Side-chain changes in a nanobody directed at CheW

The target is the bacterial chemotaxis protein CheW: MSVKERLNNDLLEDEYEEDEDTQEDKFLTFVLNREEYGIEIRHVTEIIGIQNITEVPDMPHYIKGVINLRGKVIPVMDVRLRFGVAERDYDDRTCIIVINIEEQSVGMIVDRVSEVLDIPKSEVAPPPKVKKGESSRFIKGMGKVGERVKILLNEYQLLFDFNKGED

The starting binder is a nanobody: EVQLVESGGGLVQPGGSLTLSCAASGFTFSNYIMAWYRQAPGKKRELVAFIFKSGITKYMDSVKGRFTISRDNAKNSVYLQMNSLRAEDTAVYYCAAAELIYLPASWGQGTLVTVSS

Predicted structure:
């Protein structure tokens, strides 16, 4: 079973067995530029492999275009470009994480996905005070998982903040 | 057919105020994100503000605290209250409707705002 298939199965199981309390502290983790990030699982609808992207004019530079997902047109964001990090060629590990917020479905292109983790609020530290790069405005906390730290993102700001790094 | 008609543009001095209006028809207004874009001479069109169906609003940094977007679903209208106007706010302002924030489906014709002493 591929990592994508296992993670999609985990998403489906969470939806069936979920009550409201069990969603709060669960994160989908992924890798971008050798750093590990997390987004809240409650916003994730599915994980797919990279697909043909149809370019659309007059979009922010970090919006690569759209994909057709079972008849629905979904905009896709290159998260490297969103962070102001150098773009890379896509490969068979490249994933699109589809999230839904405010009835907006957006695909997030990431280097690879990792796993679903519980990160209790007690294990979340505030974001760093020093701004480093454009990604810092999207960080809502630092999740401690064993000896490692996951950078937890503010999905609302990631998708909908359209300030200063945008062209 | 889908139509968006902007109004309220004009000439105003720096520090002044204008209210832009956009009347919408031909679609179920309450199901859409409504947005204002602007295009200054020699520049590409940029998103200024948008308002979700829920009423949540977002603004570009340079207009936060000066501009207010609002919507009236009963009148199928969206507004942009612009206060403390500056020369750099000079642009053609466009109303847009979108089901998806990054993919506007419909545009208005634009209304010119000129901020000049």
């Amino acid at each position: 079973m591929s990592v994508k298939e296992r993670l999609n199965n985990d998403l489906l199981e969470d939806e069936y067995e979920e009550d409201e309390d069990t969603q709060e502290d669960k994160f989908l983790t992924f890798v971008l530029n050798r750093e590990e990030y997390g987004i809240e699982i409650r916003h994730v609808t599915e994980i797919i492999g990279i697909q043909n992207i149809t370019e659309v004019p007059d979009m922010p530079h970090y919006i690569k275009g759209v994909i057709n997902l079972r008849g629905k047109v979904i905009p896709v964001m290159d998260v490297r470009l969103r962070f102001g990090v150098a773009e890379r060629d896509y490969d068979d590990r490249t994933c699109i994480i589809v999230i839904n917020i405010e009835e907006q479905s957006v695909g997030m292109i990431v280097d690879r996905v990792s796993e679903v983790l519980d990160i209790p609020k007690s294990e979340v530290a505030p974001p760093p005070k020093v701004k480093k790069g454009e990604s810092s405005r999207f960080i809502k906390g630092m999740g401690k998982v064993g000896e490692r730290v996951k950078i937890l993102l503010n999905e609302y700001q990631l998708l909908f903040d359209f300030n200063k790094g945008e062209d | 057919e889908v139509q968006l008609v902007e109004s309220g543009g004009g000439l105003v001095q720096p520090g002044g105020s204008l209210t832009l209006s956009c009347a919408a028809s031909g679609f179920t207004f309450s199901n859409y994100i409504m947005a204002w874009y602007r295009q200054a001479p020699g520049k590409k069109r940029e998103l200024v503000a948008f308002i979700f169906k829920s009423g949540i609003t977002k603004y570009m940094d340079s207009v936060k605290g000066r501009f207010t977007i609002s919507r009236d679903n009963a009148k199928n209208s969206v507004y942009l209250q612009m206060n403390s106007l500056r020369a750099e706010d000079t642009a053609v302002y466009y109303c847009a409707a979108a089901e998806l924030i990054y993919l506007p489906a419909s545009w208005g014709q634009g209304t010119l705002v000129t901020v000049s002493s």

The site on CheW combines a hydrophobic surface, including P60, I63, P75, V106, Y156, F160 and F162, with the polar stretch E102 to S105. Numbering is sequential along each chain and follows no antibody scheme. All structures and outcomes are computed, so every difference in binding is a prediction rather than a measurement.

1. The first step is I101→V + Y102→F in the binder's CDR3. I101 touches target F160 and makes a backbone hydrogen bond to Q104; Y102 touches target P60, I63 and P75 and hydrogen-bonds to the L159 backbone. The pair is expected to leave affinity about the same, and the starting design stays. V101 keeps both contacts, while F102 lies against target M59 and P60, suggesting that the hydroxyl is dispensable.

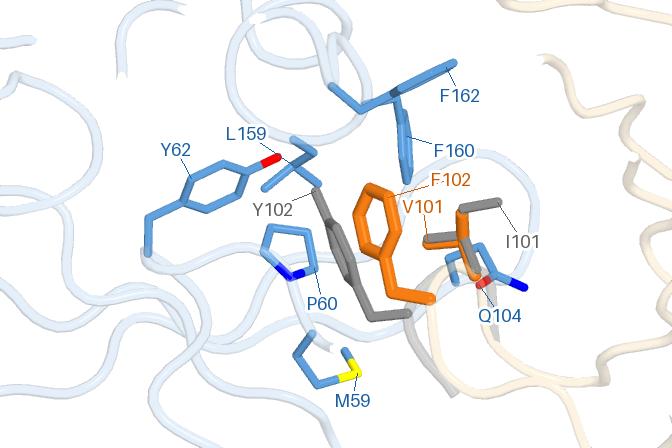
I101→V + Y102→F near target M59, P60, Q104 and F160, with old side chains gray, new ones orange and target residues blue. The close-ups each come from a single predicted structure, whose polar contacts are dashed; the description keeps to bonds found in a majority of the models.

2. E99→T + Y102→I replaces the same tyrosine and a CDR3 glutamate that makes a backbone hydrogen bond to target Q104. Predicted binding is far less potent, and the pair is dropped. No reliable pose emerges; losing the aromatic ring may matter, but neither change is isolated.

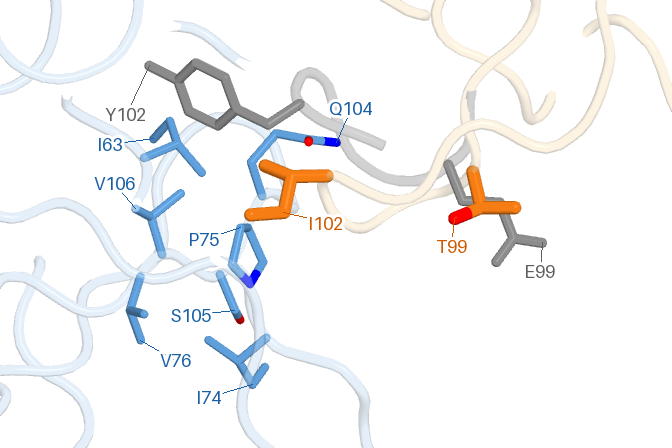
E99→T + Y102→I, overlaid on the earlier pose, near target I63, P75 and Q104.

3. I56→K + Y102→F combines removal of the hydroxyl with a change in CDR2, where I56 only grazes target E102 and Y156. With both in place, the binder is predicted to bind better and becomes the best design so far. K56 rests on target Y156, and F102 against I63, P75, V106 and F162. Lysine's reach and a more hydrophobic ring could each contribute.

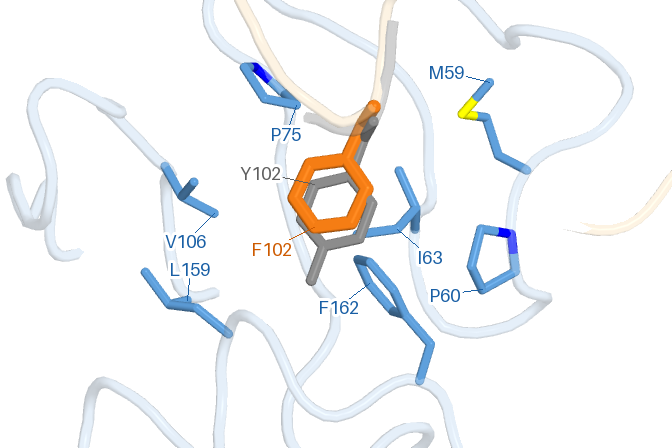
Y102→F among target I63, P75, V106 and F162.

4. S54→L replaces a CDR2 serine that hydrogen-bonds to target E102. It is expected to lower affinity and is not kept. Leucine finds no stable contact. Binder F50 gains target F160 and binder K56 forms a salt bridge with E102, but these apparently cannot repay the lost hydrogen bond.

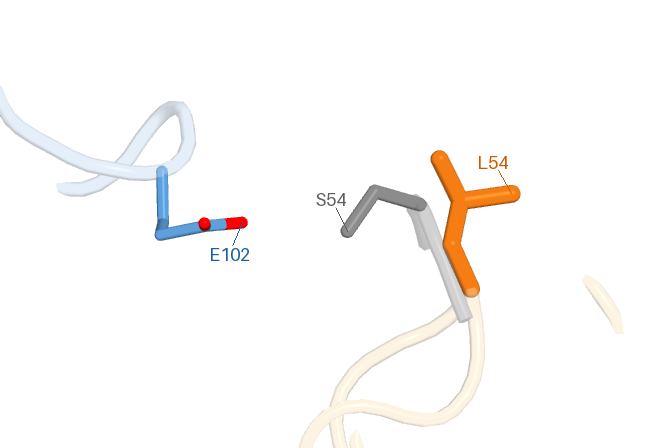
S54→L beside target E102.

5. F52→Y + F102→Y adds hydroxyls to two rings: F52 in CDR2, which touches target E102, Y156 and F160, and F102 on the hydrophobic surface. The variant is modelled as far less potent than the best design so far, with no dependable pose. Since the starting design accommodates Y102, suspicion falls on burying a hydroxyl at position 52.

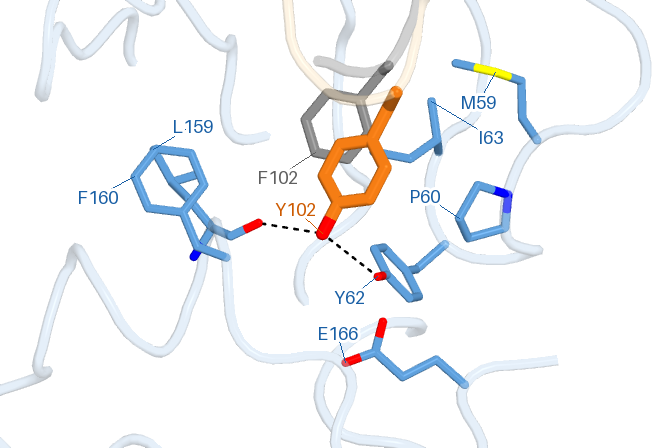
F102→Y near target M59, P60, I63 and L159.

6. F52→N + K56→M changes two CDR2 residues that both lean on target Y156. With these in place, predicted binding is far worse. The binder cannot be placed with confidence; a small amide probably covers less hydrophobic surface than phenylalanine, though methionine may share the blame.

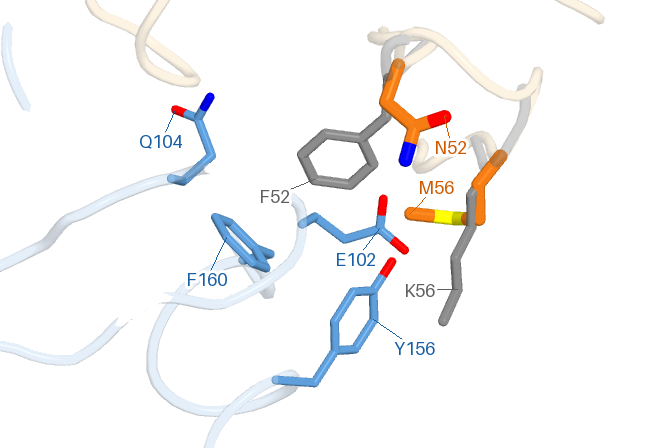
F52→N + K56→M, overlaid on the earlier pose, near target E102, Y156 and F160.

7. F52→R + I101→V alters two residues touching target F160, with I101 now also reaching F162. The pair is expected to lower affinity greatly, and the pose is uncertain. Valine is tolerated in step 1, so a charge replacing the ring at 52 is the likelier cause.

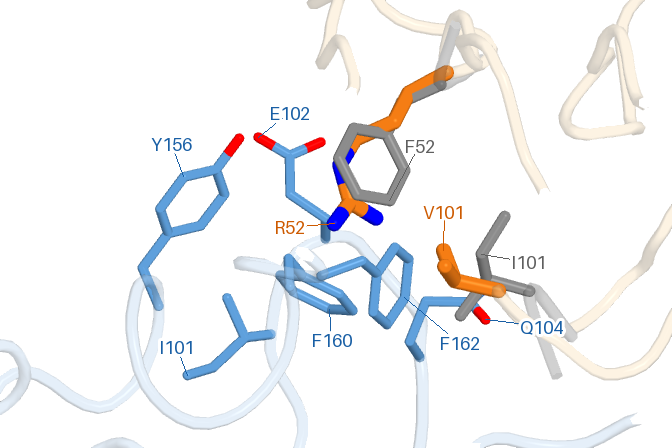
F52→R + I101→V, overlaid on the earlier pose, near target E102, Q104, F160 and F162.

8. I33→H + F102→G replaces a CDR1 contact with target Q104 and removes the ring lying against I63, P75, V106 and F162. Computed potency falls far below that of the best design so far, without a credible pose. Glycine would leave the hydrophobic surface uncovered, while histidine's part is unknown.

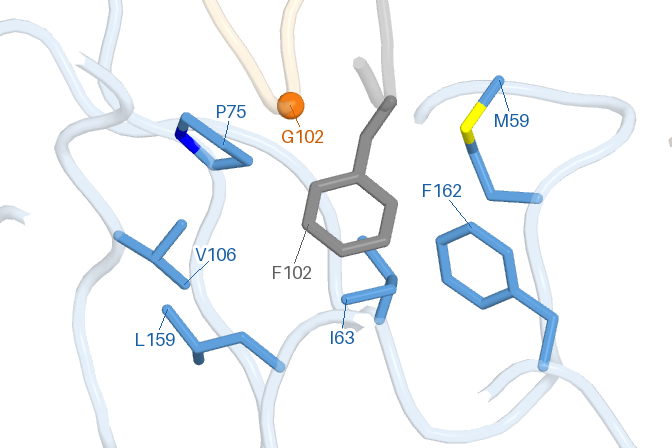
F102→G, overlaid on the earlier pose, near target I63, P75, V106 and F162.

9. P104→R changes a CDR3 proline with no persistent target contact. With arginine there, the binder is predicted to bind worse. R104 merely brushes target P57, D58, P60 and F162, and the binder shifts: its I33 moves from target Q104 to F160, its L47 from F162 to D161, and its K56 leaves Y156. Proline may help by holding the loop's shape.

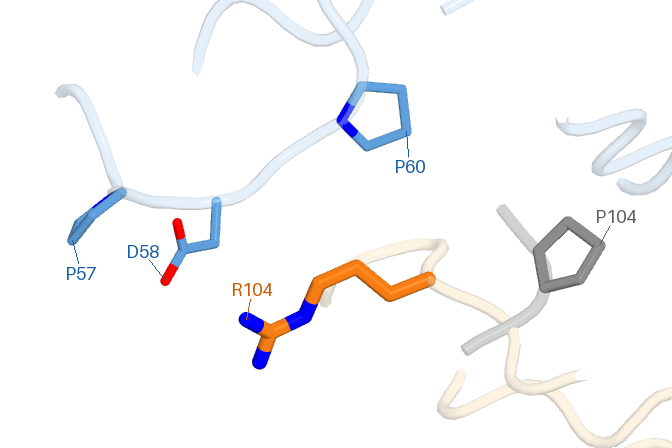
P104→R near target P57, D58 and P60, with the old binder overlaid.

10. F52→M + K53→R replaces the ring on target E102, Y156 and F160, and the adjacent lysine, which forms a salt bridge with target E103. The pair is expected to lower affinity, so the step 3 design stands. R53 keeps the bridge and binder K56 gains one to E102, but M52 touches only E102 and F160. A flexible chain seems an incomplete substitute for the ring.

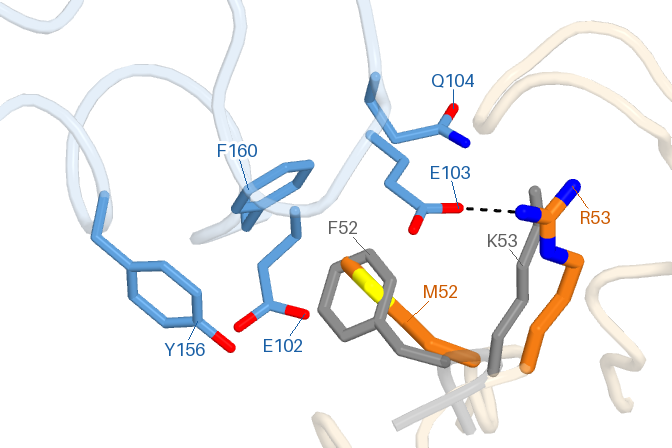
F52→M + K53→R near target E102, E103, Y156 and F160.

11. I101→V alone shortens the residue that touches target F160 and F162 and makes a backbone hydrogen bond to Q104. It is predicted to render the binder more potent and is carried forward. V101 keeps Q104 and F160 but loses F162, so the contacts do not explain the gain.

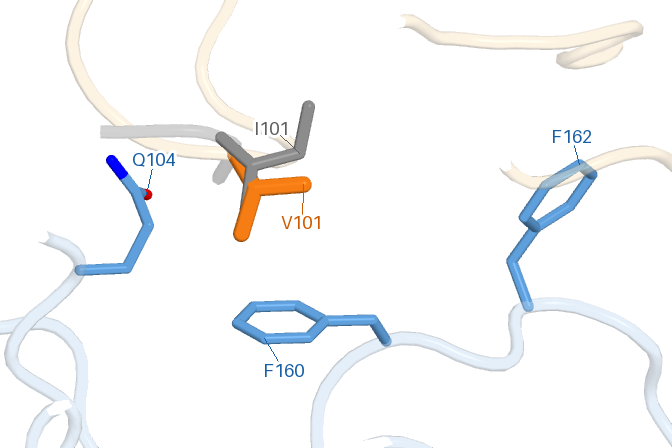
I101→V beside target Q104, F160 and F162.

12. K58→W + Y59→L alters the end of CDR2. K58 lies along target Y156, F160 and F162 and hydrogen-bonds to Q157; Y59 makes a backbone hydrogen bond to target N163. With both replaced, modelled binding is far worse and no pose is trustworthy. Tryptophan may be too bulky, although the leucine could also contribute.

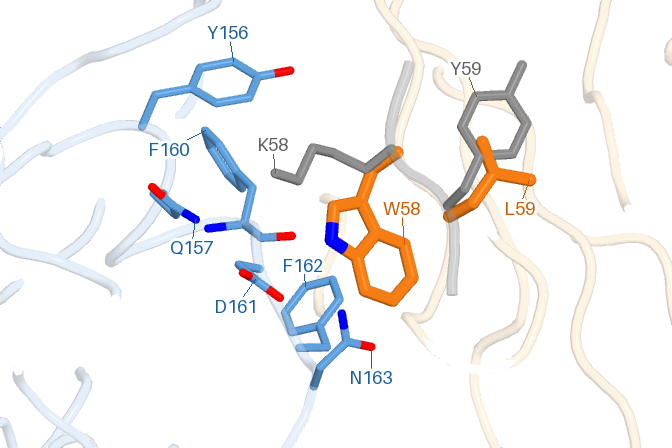
K58→W + Y59→L near target Y156, Q157, F160 and N163.

13. F102→R replaces the CDR3 ring, which now touches target M59, P60 and F162. It is expected to lower affinity sharply. No convincing pose is found, but this single change suggests that the hydrophobic surface accepts a charged group poorly.

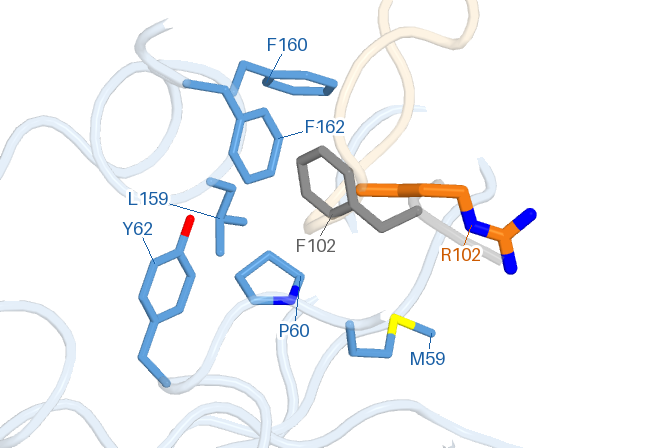
F102→R near target M59, P60 and F162.

14. S54→F + K58→I removes the side chains that hydrogen-bond to target E102 and Q157, respectively. The binder is computed to be far less potent than the best design so far. F54 only skims target E103, I58 retains just F160, and binder F52 loses Y156. As in step 4, a large nonpolar residue may be ill suited to position 54.

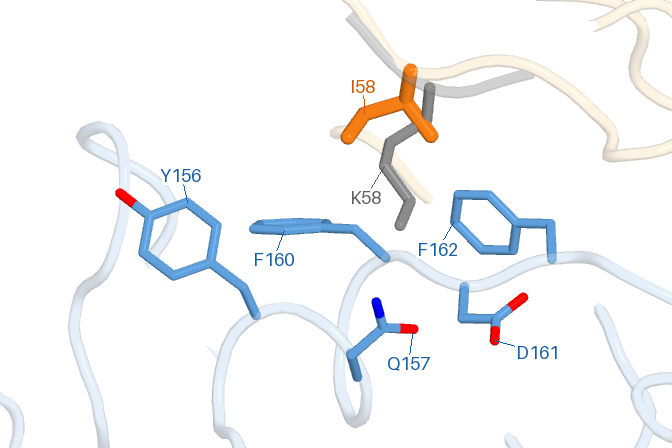
K58→I near target Y156, Q157, F160 and F162.

15. K58→E + V101→P reverses the charge beside target Y156, F160 and F162, and replaces the valine whose backbone bonds to Q104. With this pair, predicted binding is far worse. The binder repositions, leaving E58 on target Y156 and P101 on F160, and positions 99 and 101 both lose their backbone bonds to target Q104. Proline's lack of an amide hydrogen is a plausible cause, as is the new charge.

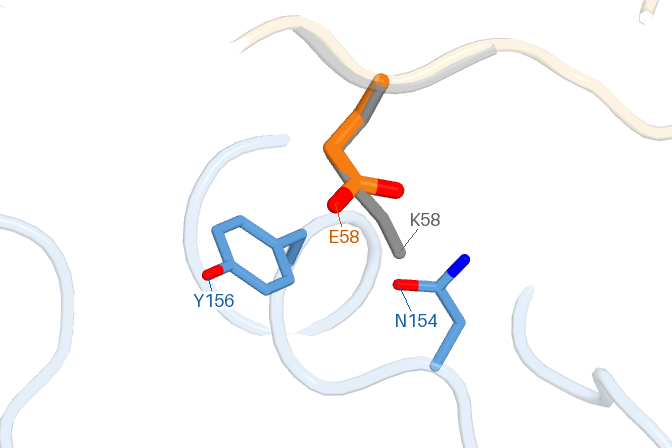
K58→E near target N154 and Y156, with the old binder overlaid.

16. K58→V + L100→N replaces the same lysine and a CDR3 leucine in only glancing contact with target V73, P75 and Q104. The pair is expected to raise affinity greatly and gives the new best design so far. V58 scarcely reaches target Y156 and F160, whereas N100 rests on P75 and hydrogen-bonds to the S105 backbone. Binder F102 trades target P60 for Y62 and P75, while binder Y59 and E99 lose their backbone bonds. The asparagine may anchor CDR3, but the credit cannot be divided between the changes.

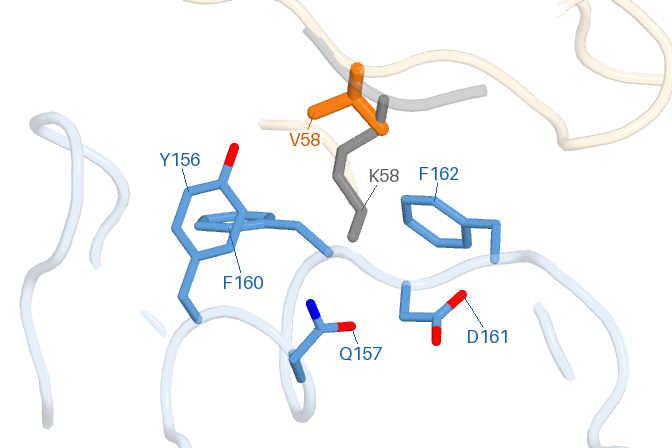
K58→V near target Y156, Q157 and F160.

17. K56→H + L103→F changes the lysine lying on target E102 and Y156 and a CDR3 leucine on target P75. Predicted potency is far lower, and the pair is discarded. H56 keeps both contacts and adds a hydrogen bond to Y156, but F103 has no lasting partner and binder N100 loses its bond to target S105. The larger ring may unseat CDR3, though histidine's effect is not separated.

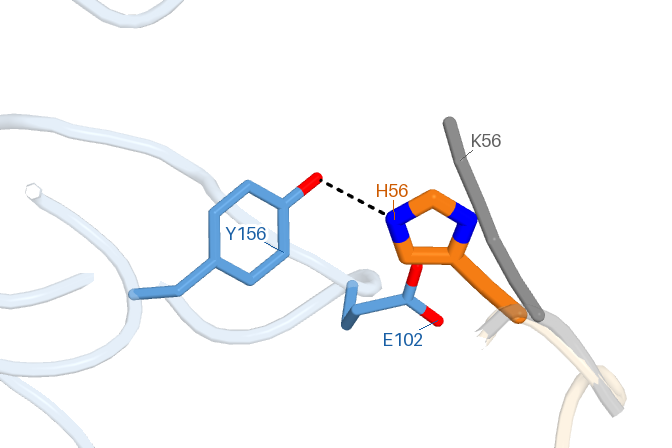
K56→H beside target E102 and Y156, with the old binder overlaid.

18. L103→D puts an acid in place of that leucine on target P75. The binder is then predicted to bind far worse. D103 holds no contact, and the pose moves, taking binder I33 and F52 off target Q104 and binder L47 off F162. A carboxylate probably favors solvent over this nonpolar surface.

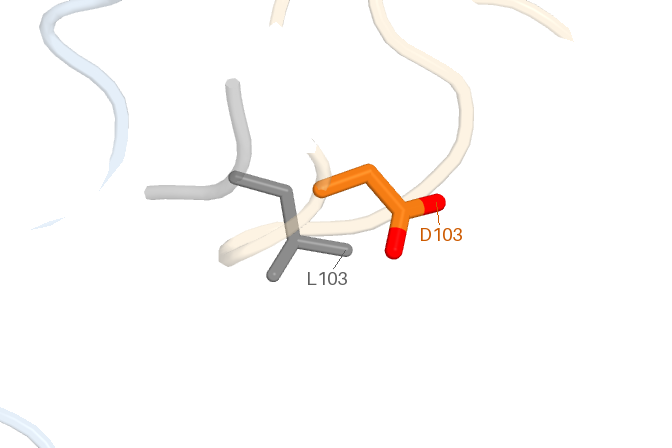
L103→D, with the old binder overlaid.

The best design overall comes from step 16. It carries I56→K + K58→V + L100→N + I101→V + Y102→F and is predicted to bind far better than the starting design, through a confidently modelled interface.

Its sequence is: EVQLVESGGGLVQPGGSLTLSCAASGFTFSNYIMAWYRQAPGKKRELVAFIFKSGKTVYMDSVKGRFTISRDNAKNSVYLQMNSLRAEDTAVYYCAAAENVFLPASWGQGTLVTVSS

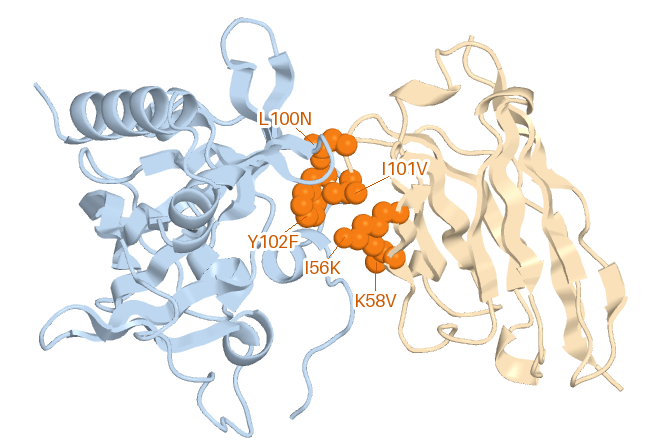
The final complex, with CheW pale blue, the binder pale orange and side chains that differ from the start as orange spheres.

The predictions favor a binder that covers CheW's hydrophobic surface with two phenylalanines: F52 against target Y156 and F160, and F102 against target Y62, I63, P75, M77, V106 and F162. In CDR3 they favor valine at 101, with its backbone bond to target Q104, leucine at 103 on target P75, and proline at 104. Asparagine at 100, bonded to the target S105 backbone, is favored together with valine at 58. At the acidic target residues E102 and E103, the preferred partners are a small hydrogen-bonding serine at 54 and lysines at 53 and 56. Binder L47, F50, M60 and D61, never varied, complete the interface around target F162 and N163.

The predictions disfavor charge at binder positions 102 and 103, a bulky nonpolar residue at 54, and arginine at 104. Less certainly, because the evidence comes from paired changes, they also argue against replacing F52, placing proline at 101, using a nonaromatic residue at 102, or enlarging L103.